How can a small helical protein grip a surface where oily patches lie among acidic side chains? That is the problem at this site on the protein archease, where covering a nonpolar group means approaching a charge.

Target sequence: MEASYQFIDHTADVLFKAAAKTLPELFEQCGLAVEETQVDLSKVEQKKKTRFSVEGKDTERLLFNFLDELLFYKDAEQLLFNRFEIEIKEKEGGFKLHCIAHGEKLDVEKHHPKVDVKAITMHLFKVEKKRNGWEAQVLIDI

Starting minibinder, 65 residues: NELLKQIRYFIQEARNLESKIAAGKRNQDSAKNKSRLKAYIKMLGETLATIADTKVIYRAQLARQ

Here is the predicted structure of the unmutated complex.
């Protein structure tokens, strides 16, 4: 074996857990956790409504797609959200989610953003039904 | 220094947008993907302009001290 070295890409991660009595409330908490990673949510005003829908074959894919959609609005429109109105319908073949997200466009002097979120990962990703509610664990790449 | 923190944040966002644009150029199979690619490109331009403007403000502050 010859002596050598190699640079390896390194990413930073944030792991969060959430719990709630209902599935829509759980998704709301997960969305807030992603947004709070980027900004102090108390600095965000609810000046704009954004409506969107996502689907998933199970609750884990549904949550992943919901959180990934939040990143799309942040990346493409610099939208920050601090309140979500979520409906989840179980249908043949999976789940459908409809969301009204409330917030505003990033203003760097108002919001003083902390860190930009790069991606939602499926590593360590869990959504579990519990006796009295729901729990989730999500690893986000920053 | 607050202006330096803002510059660092937008540089990170620009790099993330560049990664999204590279991925999007490899996957233009649908109208949705093409539309999202255009949105990322537009936002990268705005982000780069913000970086440049913030650097001008920072340098002006240093010159007055």
């Amino acid at each position: 074996m010859e002596a050598s070295y190699q640079f390896i890409d390194h990413t930073a991660d944030v792991l969060f857990k959430a719990a709630a009595k209902t599935l829509p409330e759980l998704f709301e908490q997960c969305g807030l956790a992603v947004e709070e990673t980027q900004v102090d949510l108390s600095k965000v005003e609810q000046k704009k409504k954004t409506r969107f829908s996502v689907e998933g074959k199970d609750t884990e894919r549904l949550l992943f797609n919901f959180l990934d959609e939040l990143l799309f609005y942040k990346d493409a429109e610099q939208l920050l959200f601090n309140r979500f109105e979520i409906e989840i319908k179980e249908k043949e073949g999976g789940f459908k989610l409809h969301c009204i997200a409330h917030g505003e466009k990033l203003d760097v002097e108002k919001h003083h953003p902390k860190v930009d979120v790069k991606a939602i990962t499926m590593h360590l990703f869990k959504v579990e039904k519990k006796r009295n509610g729901w729990e989730a664990q999500v690893l986000i790449d920053i | 220094n607050e202006l330096l923190k803002q510059i660092r944040y937008f540089i990170q966002e620009a790099r993330n947008l560049e990664s999204k644009i590279a991925a999007g150029k490899r996957n233009q199979d649908s109208a949705k993907n093409k539309s999202r690619l255009k949105a990322y490109i537009k936002m990268l331009g705005e982000t780069l302009a913000t970086i440049a403007d913030t650097k001008v403000i920072y340098r002006a502050q240093l010159a007055r001290q």

All structures and binding outcomes here are computed, not measured. Each mutant is made from the best design so far, called the template, and compared with it.

## Position 57

I can only afford mutants predicted to improve binding. Does isoleucine 57 to arginine qualify?

Result: It qualifies; predicted binding rises sharply. The isoleucine, on the binder's second helix, has no consistent partner, whereas arginine forms a salt bridge with target Glu109. Its reach and positive charge probably explain the gain. This mutant becomes the template.

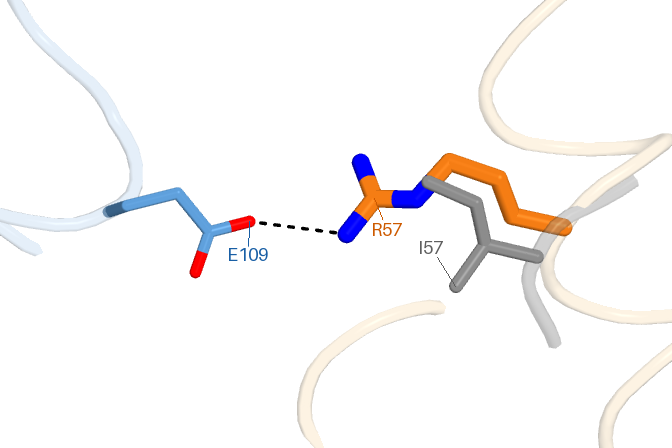
Isoleucine 57 (gray) to arginine (orange), with target Glu109 (blue). Dashes in these pictures mark polar contacts in a single prediction; the text follows the consensus of the predictions, so the two can differ.

## Position 39

Up, down or flat: how does alanine 39 to serine affect predicted binding?

Result: Down. Both side chains only graze target Ala76 from the second helix, so the contacts do not explain the loss. Alanine stays.

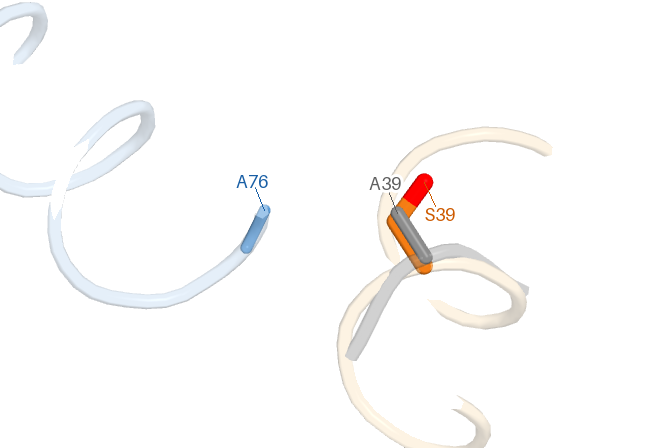
Alanine 39 to serine, beside target Ala76.

## Position 36

Is the binder expected to bind better with arginine 36 to tryptophan?

Result: No, far worse. From the second helix, arginine pairs with target Glu69 and rests against Phe72. The mutant cannot be placed reliably, plausibly because tryptophan brings bulk without the positive charge. Arginine stays.

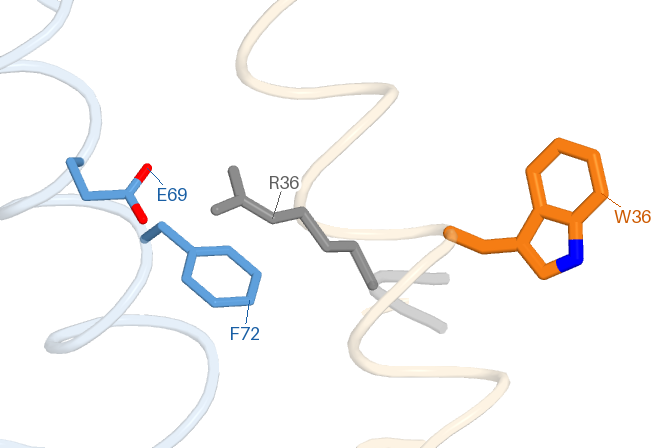
Arginine 36 to tryptophan, with target Glu69 and Phe72.

## Positions 2 and 40

How does glutamate 2 to asparagine, with tyrosine 40 to lysine, rank against the template?

Result: Far below it in predicted binding. Binder Glu2, on the first helix, hydrogen-bonds to target His112, while binder Tyr40, on the second, lies against target Phe72, Asp75 and Ala76. The mutant has no dependable modelled position. Losing the ring may matter, but the edits are not separated, and neither is kept.

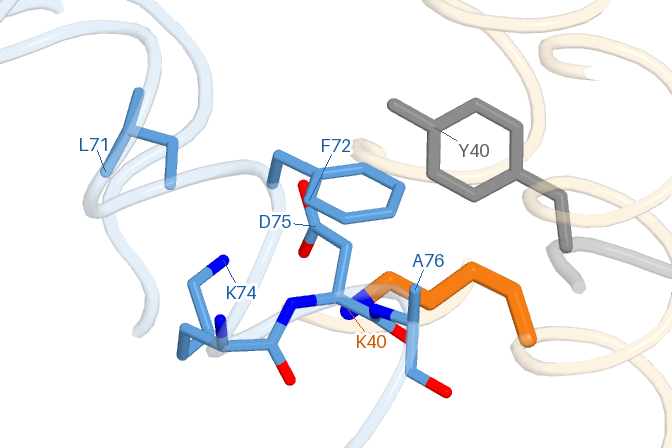
Tyrosine 40 to lysine, overlaid on the template's pose, with target Phe72, Asp75 and Ala76.

## Positions 13 and 40

With a budget only for improvements, does glutamate 13 to aspartate plus tyrosine 40 to phenylalanine qualify?

Result: It doesn't; predicted binding goes down. On the first helix, aspartate loses glutamate's salt bridge to target Lys74 yet remains near the like charges of Asp75 and Asp116. Phenylalanine keeps tyrosine's packing partners without its hydroxyl, and binder Lys20 gains a hydrogen bond to the backbone of target Lys118. Either edit could cause the loss, and both are dropped.

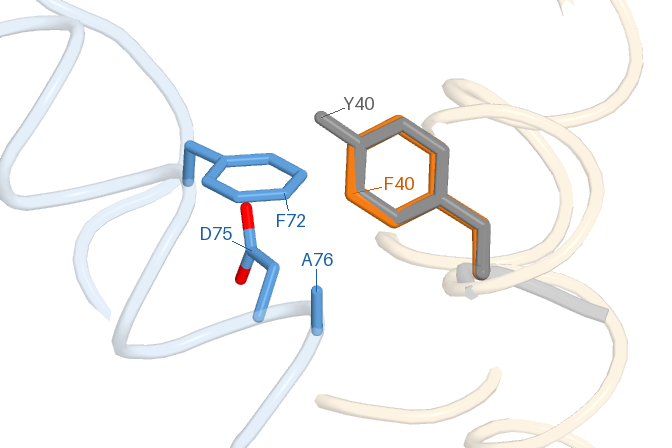
Tyrosine 40 to phenylalanine, with target Phe72, Asp75 and Ala76.

## Positions 13 and 43

Does predicted binding go up, go down or stay flat with glutamate 13 to phenylalanine and methionine 43 to glutamate?

Result: Flat. Phenylalanine trades a salt bridge and nearby like charges for packing against target Lys74, Asp75, Gln78 and Asp116. On the second helix, the new glutamate keeps methionine's contacts with target Ala76 and Gln78 and hydrogen-bonds to the latter, but loses Glu77. Removing one acid while adding another may cancel out. The template is unchanged.

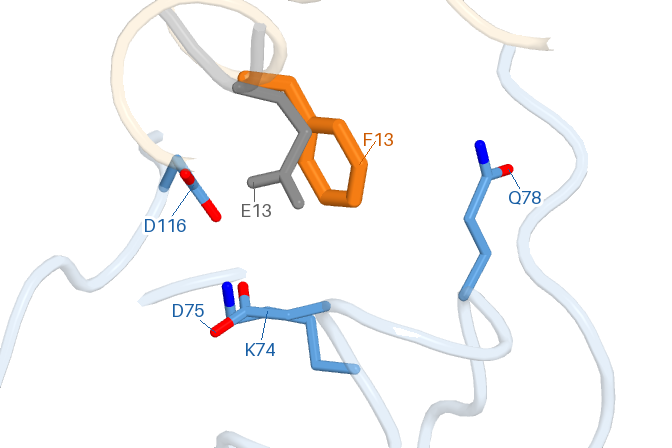
Glutamate 13 to phenylalanine, with target Lys74, Asp75, Gln78 and Asp116.

## Position 40

Is modelled binding better with tyrosine 40 to histidine?

Result: No, much worse, and no trustworthy complex emerges. The smaller, more polar ring probably cannot replace tyrosine's broad contact with target Phe72, Asp75 and Ala76. Tyrosine stays.

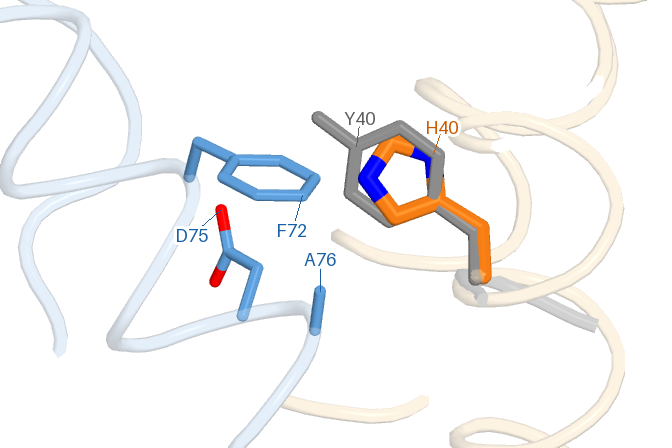
Tyrosine 40 to histidine, overlaid on the template's pose, with target Phe72, Asp75 and Ala76.

## Position 20

Where does lysine 20 to aspartate rank in predicted binding?

Result: Far below the template. This first-helix lysine forms a salt bridge with target Asp75. Reversing the charge likely turns attraction into repulsion, though the mutant's placement is too uncertain to show it. Lysine stays.

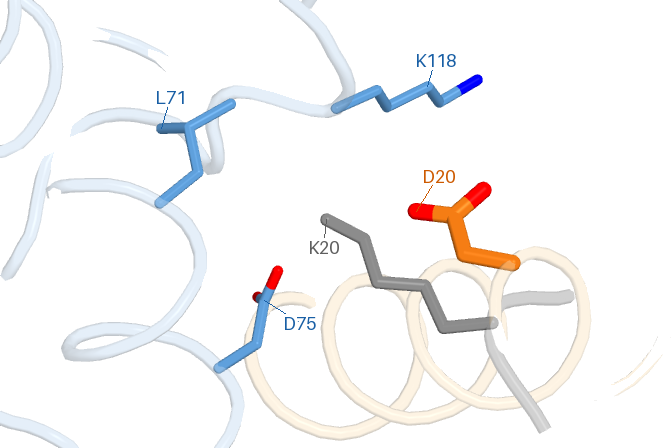
Lysine 20 to aspartate, overlaid on the template's pose, with target Leu71, Asp75 and Lys118.

## Position 36

If I pay only for predicted gains, does arginine 36 to histidine qualify?

Result: It doesn't; computed binding falls steeply, with no reliable docking. Histidine is shorter and mostly neutral, so it seems a poor substitute for a charge that reaches target Glu69 alongside Phe72. The edit is discarded.

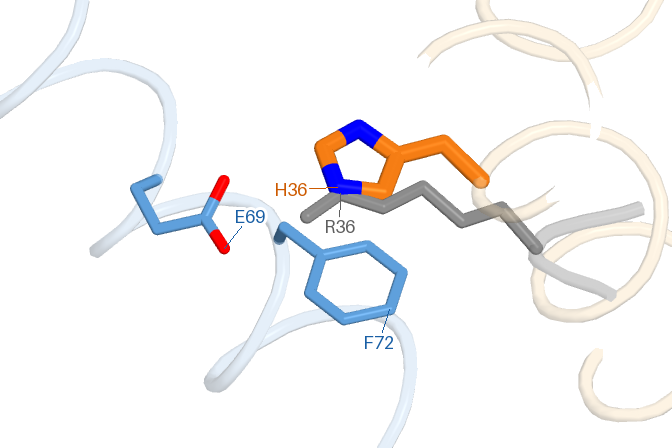
Arginine 36 to histidine, with target Glu69 and Phe72.

## Position 36

Up, down or flat: what does arginine 36 to isoleucine do to predicted binding?

Result: Down, by a lot, and the binder's position becomes uncertain. Isoleucine could offer target Phe72 a nonpolar surface but cannot pair with Glu69, which suggests that oiliness alone is insufficient here. The template stands.

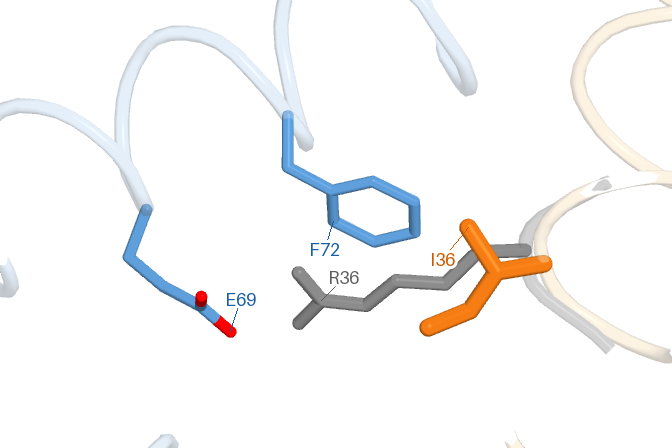
Arginine 36 to isoleucine, overlaid on the template's pose, with target Glu69 and Phe72.

## Position 40

Is the binder predicted to hold the target better with tyrosine 40 to arginine?

Result: No, far worse. Although target Asp75 is close, a positive charge yields no convincing complex. As with lysine and histidine, the likely problem is losing tyrosine's fit against target Phe72 and Ala76. The edit is not kept.

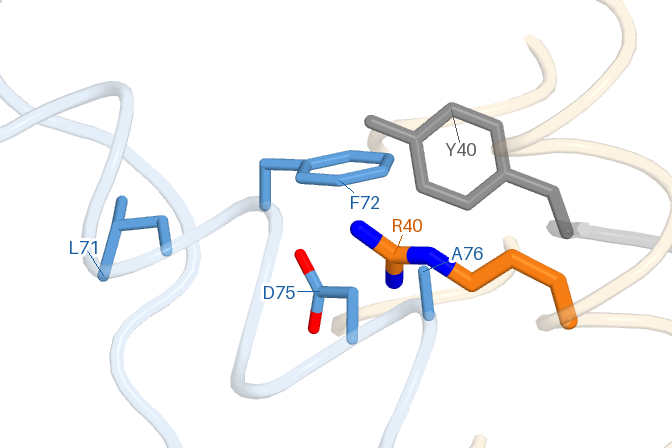
Tyrosine 40 to arginine, overlaid on the template's pose, with target Phe72, Asp75 and Ala76.

## Position 36

How should arginine 36 to proline be ranked against the template?

Result: Far below it in predicted binding, without a credible bound arrangement. Like the other replacements here, proline cannot form the salt bridge to target Glu69, and it may also distort the second helix. Arginine remains.

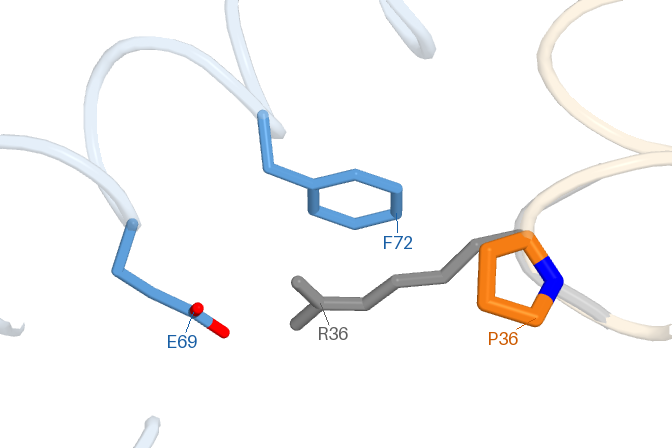
Arginine 36 to proline, overlaid on the template's pose, with target Glu69 and Phe72.

## Position 13

My budget covers only improvements. Does glutamate 13 to glutamine qualify?

Result: It qualifies; predicted binding rises greatly. Glutamine gives up the salt bridge to target Lys74 but hydrogen-bonds to Gln78 and nestles against Asp116. Binder Gln12 also gains contact with target Val115. Since glutamine resembles glutamate in size, relief from repulsion by target Asp75 and Asp116 is a likely cause. This mutant becomes the template.

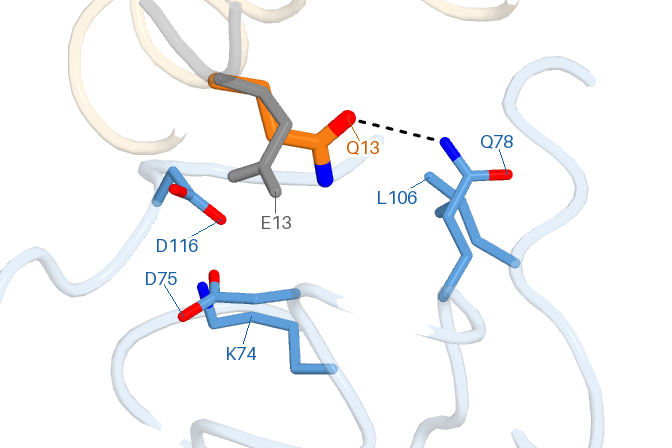
Glutamate 13 to glutamine, with target Lys74, Asp75, Gln78 and Asp116.

## Position 53

Is predicted binding up, down or flat with aspartate 53 to glutamate?

Result: Flat. Neither acid engages the target steadily from this second-helix position. Binder Gln12 loses its contact with target Val115, at no evident cost. Aspartate stays.

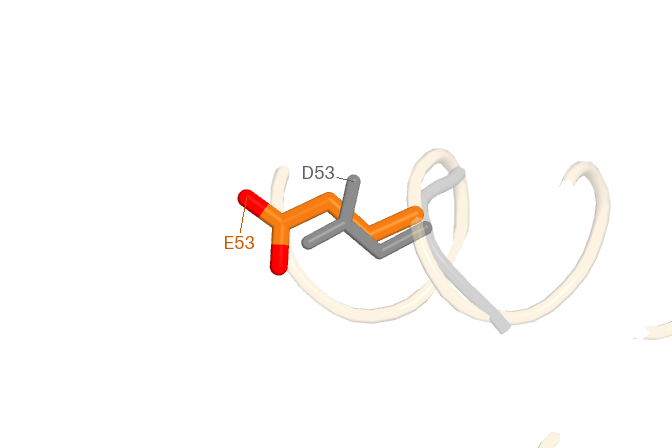
Aspartate 53 to glutamate, with no target residue near enough to draw.

## Positions 44 and 47

Is better binding expected with leucine 44 to histidine and threonine 47 to valine?

Result: Yes, better. Both sit on the second helix. Position 44 has no lasting target contact before or after, and position 47 only brushes target Gln78 either way. Binder Met43 regains contact with target Ala76, so a subtle packing shift may help, but neither edit can be credited alone. Both enter the template.

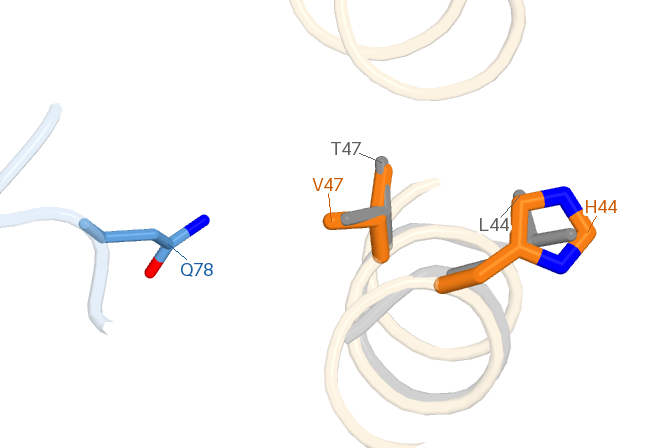
Leucine 44 to histidine and threonine 47 to valine, with target Gln78.

## Positions 13 and 46

How does glutamine 13 to tyrosine, with glutamate 46 to lysine, rank in predicted binding?

Result: About level with the template. Tyrosine replaces the hydrogen bond to target Gln78 with bonds to the backbone of Lys74 and Asp75, and lies against Asp75, Gln78 and Asp116. Binder Asn16 loses its hydrogen bond to the backbone of target Asp116, perhaps offsetting this. Position 46, on the second helix, has no steady partner in either form. Neither edit is kept.

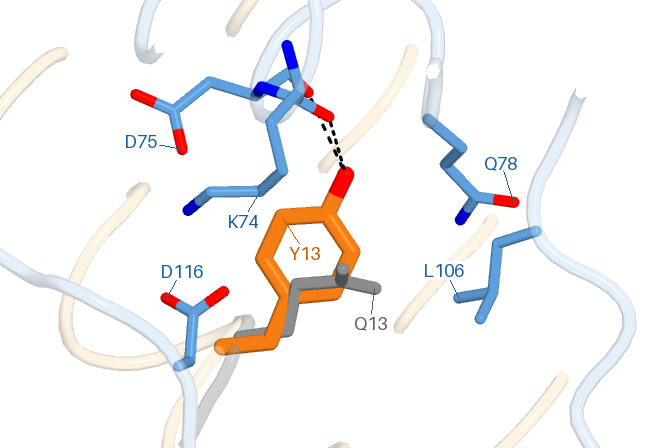
Glutamine 13 to tyrosine, with target Lys74, Asp75, Gln78 and Asp116.

## Which design ranks highest?

The best design combines isoleucine 57 to arginine, glutamate 13 to glutamine, leucine 44 to histidine and threonine 47 to valine. It is predicted to bind far better than the start, and its interface is modelled with confidence.

Final sequence: NELLKQIRYFIQQARNLESKIAAGKRNQDSAKNKSRLKAYIKMHGEVLATIADTKVRYRAQLARQ

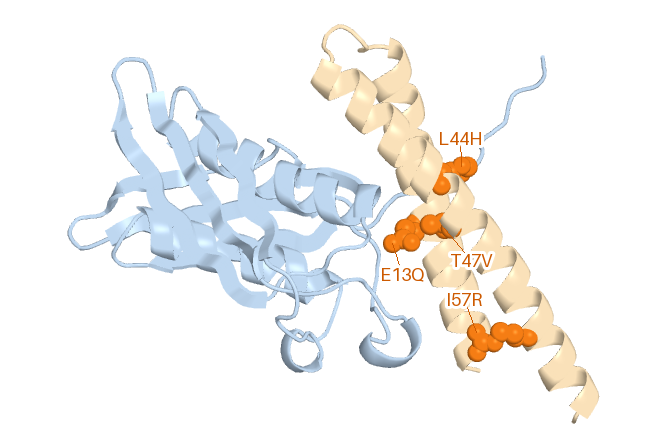
The final complex, with the target pale blue, the binder pale orange and the changed side chains as orange spheres.

## What does this target want?

The predictions favor long, positive side chains facing the target's acids: binder Lys20, Arg36 and Arg57 pair with target Asp75, Glu69 and Glu109, respectively. They also favor tyrosine at position 40 against target Phe72 and Ala76, and a neutral hydrogen-bonding residue at position 13, with glutamine the best supported.

Other modelled contacts are not tested individually. Binder Gln6, Tyr9 and Phe10 cover the target patch of Leu106, Val108, Pro113 and Val115, and binder Met43 lies along target Ala76 to Gln78. Binder Glu2 hydrogen-bonds to target His112, as binder Gln12 and Asn16 do to target Asp116.

The predictions argue against placing acids near target Asp75 and Asp116, exchanging binder Arg36 for an uncharged residue, or replacing binder Tyr40 with histidine or a flexible, positive side chain.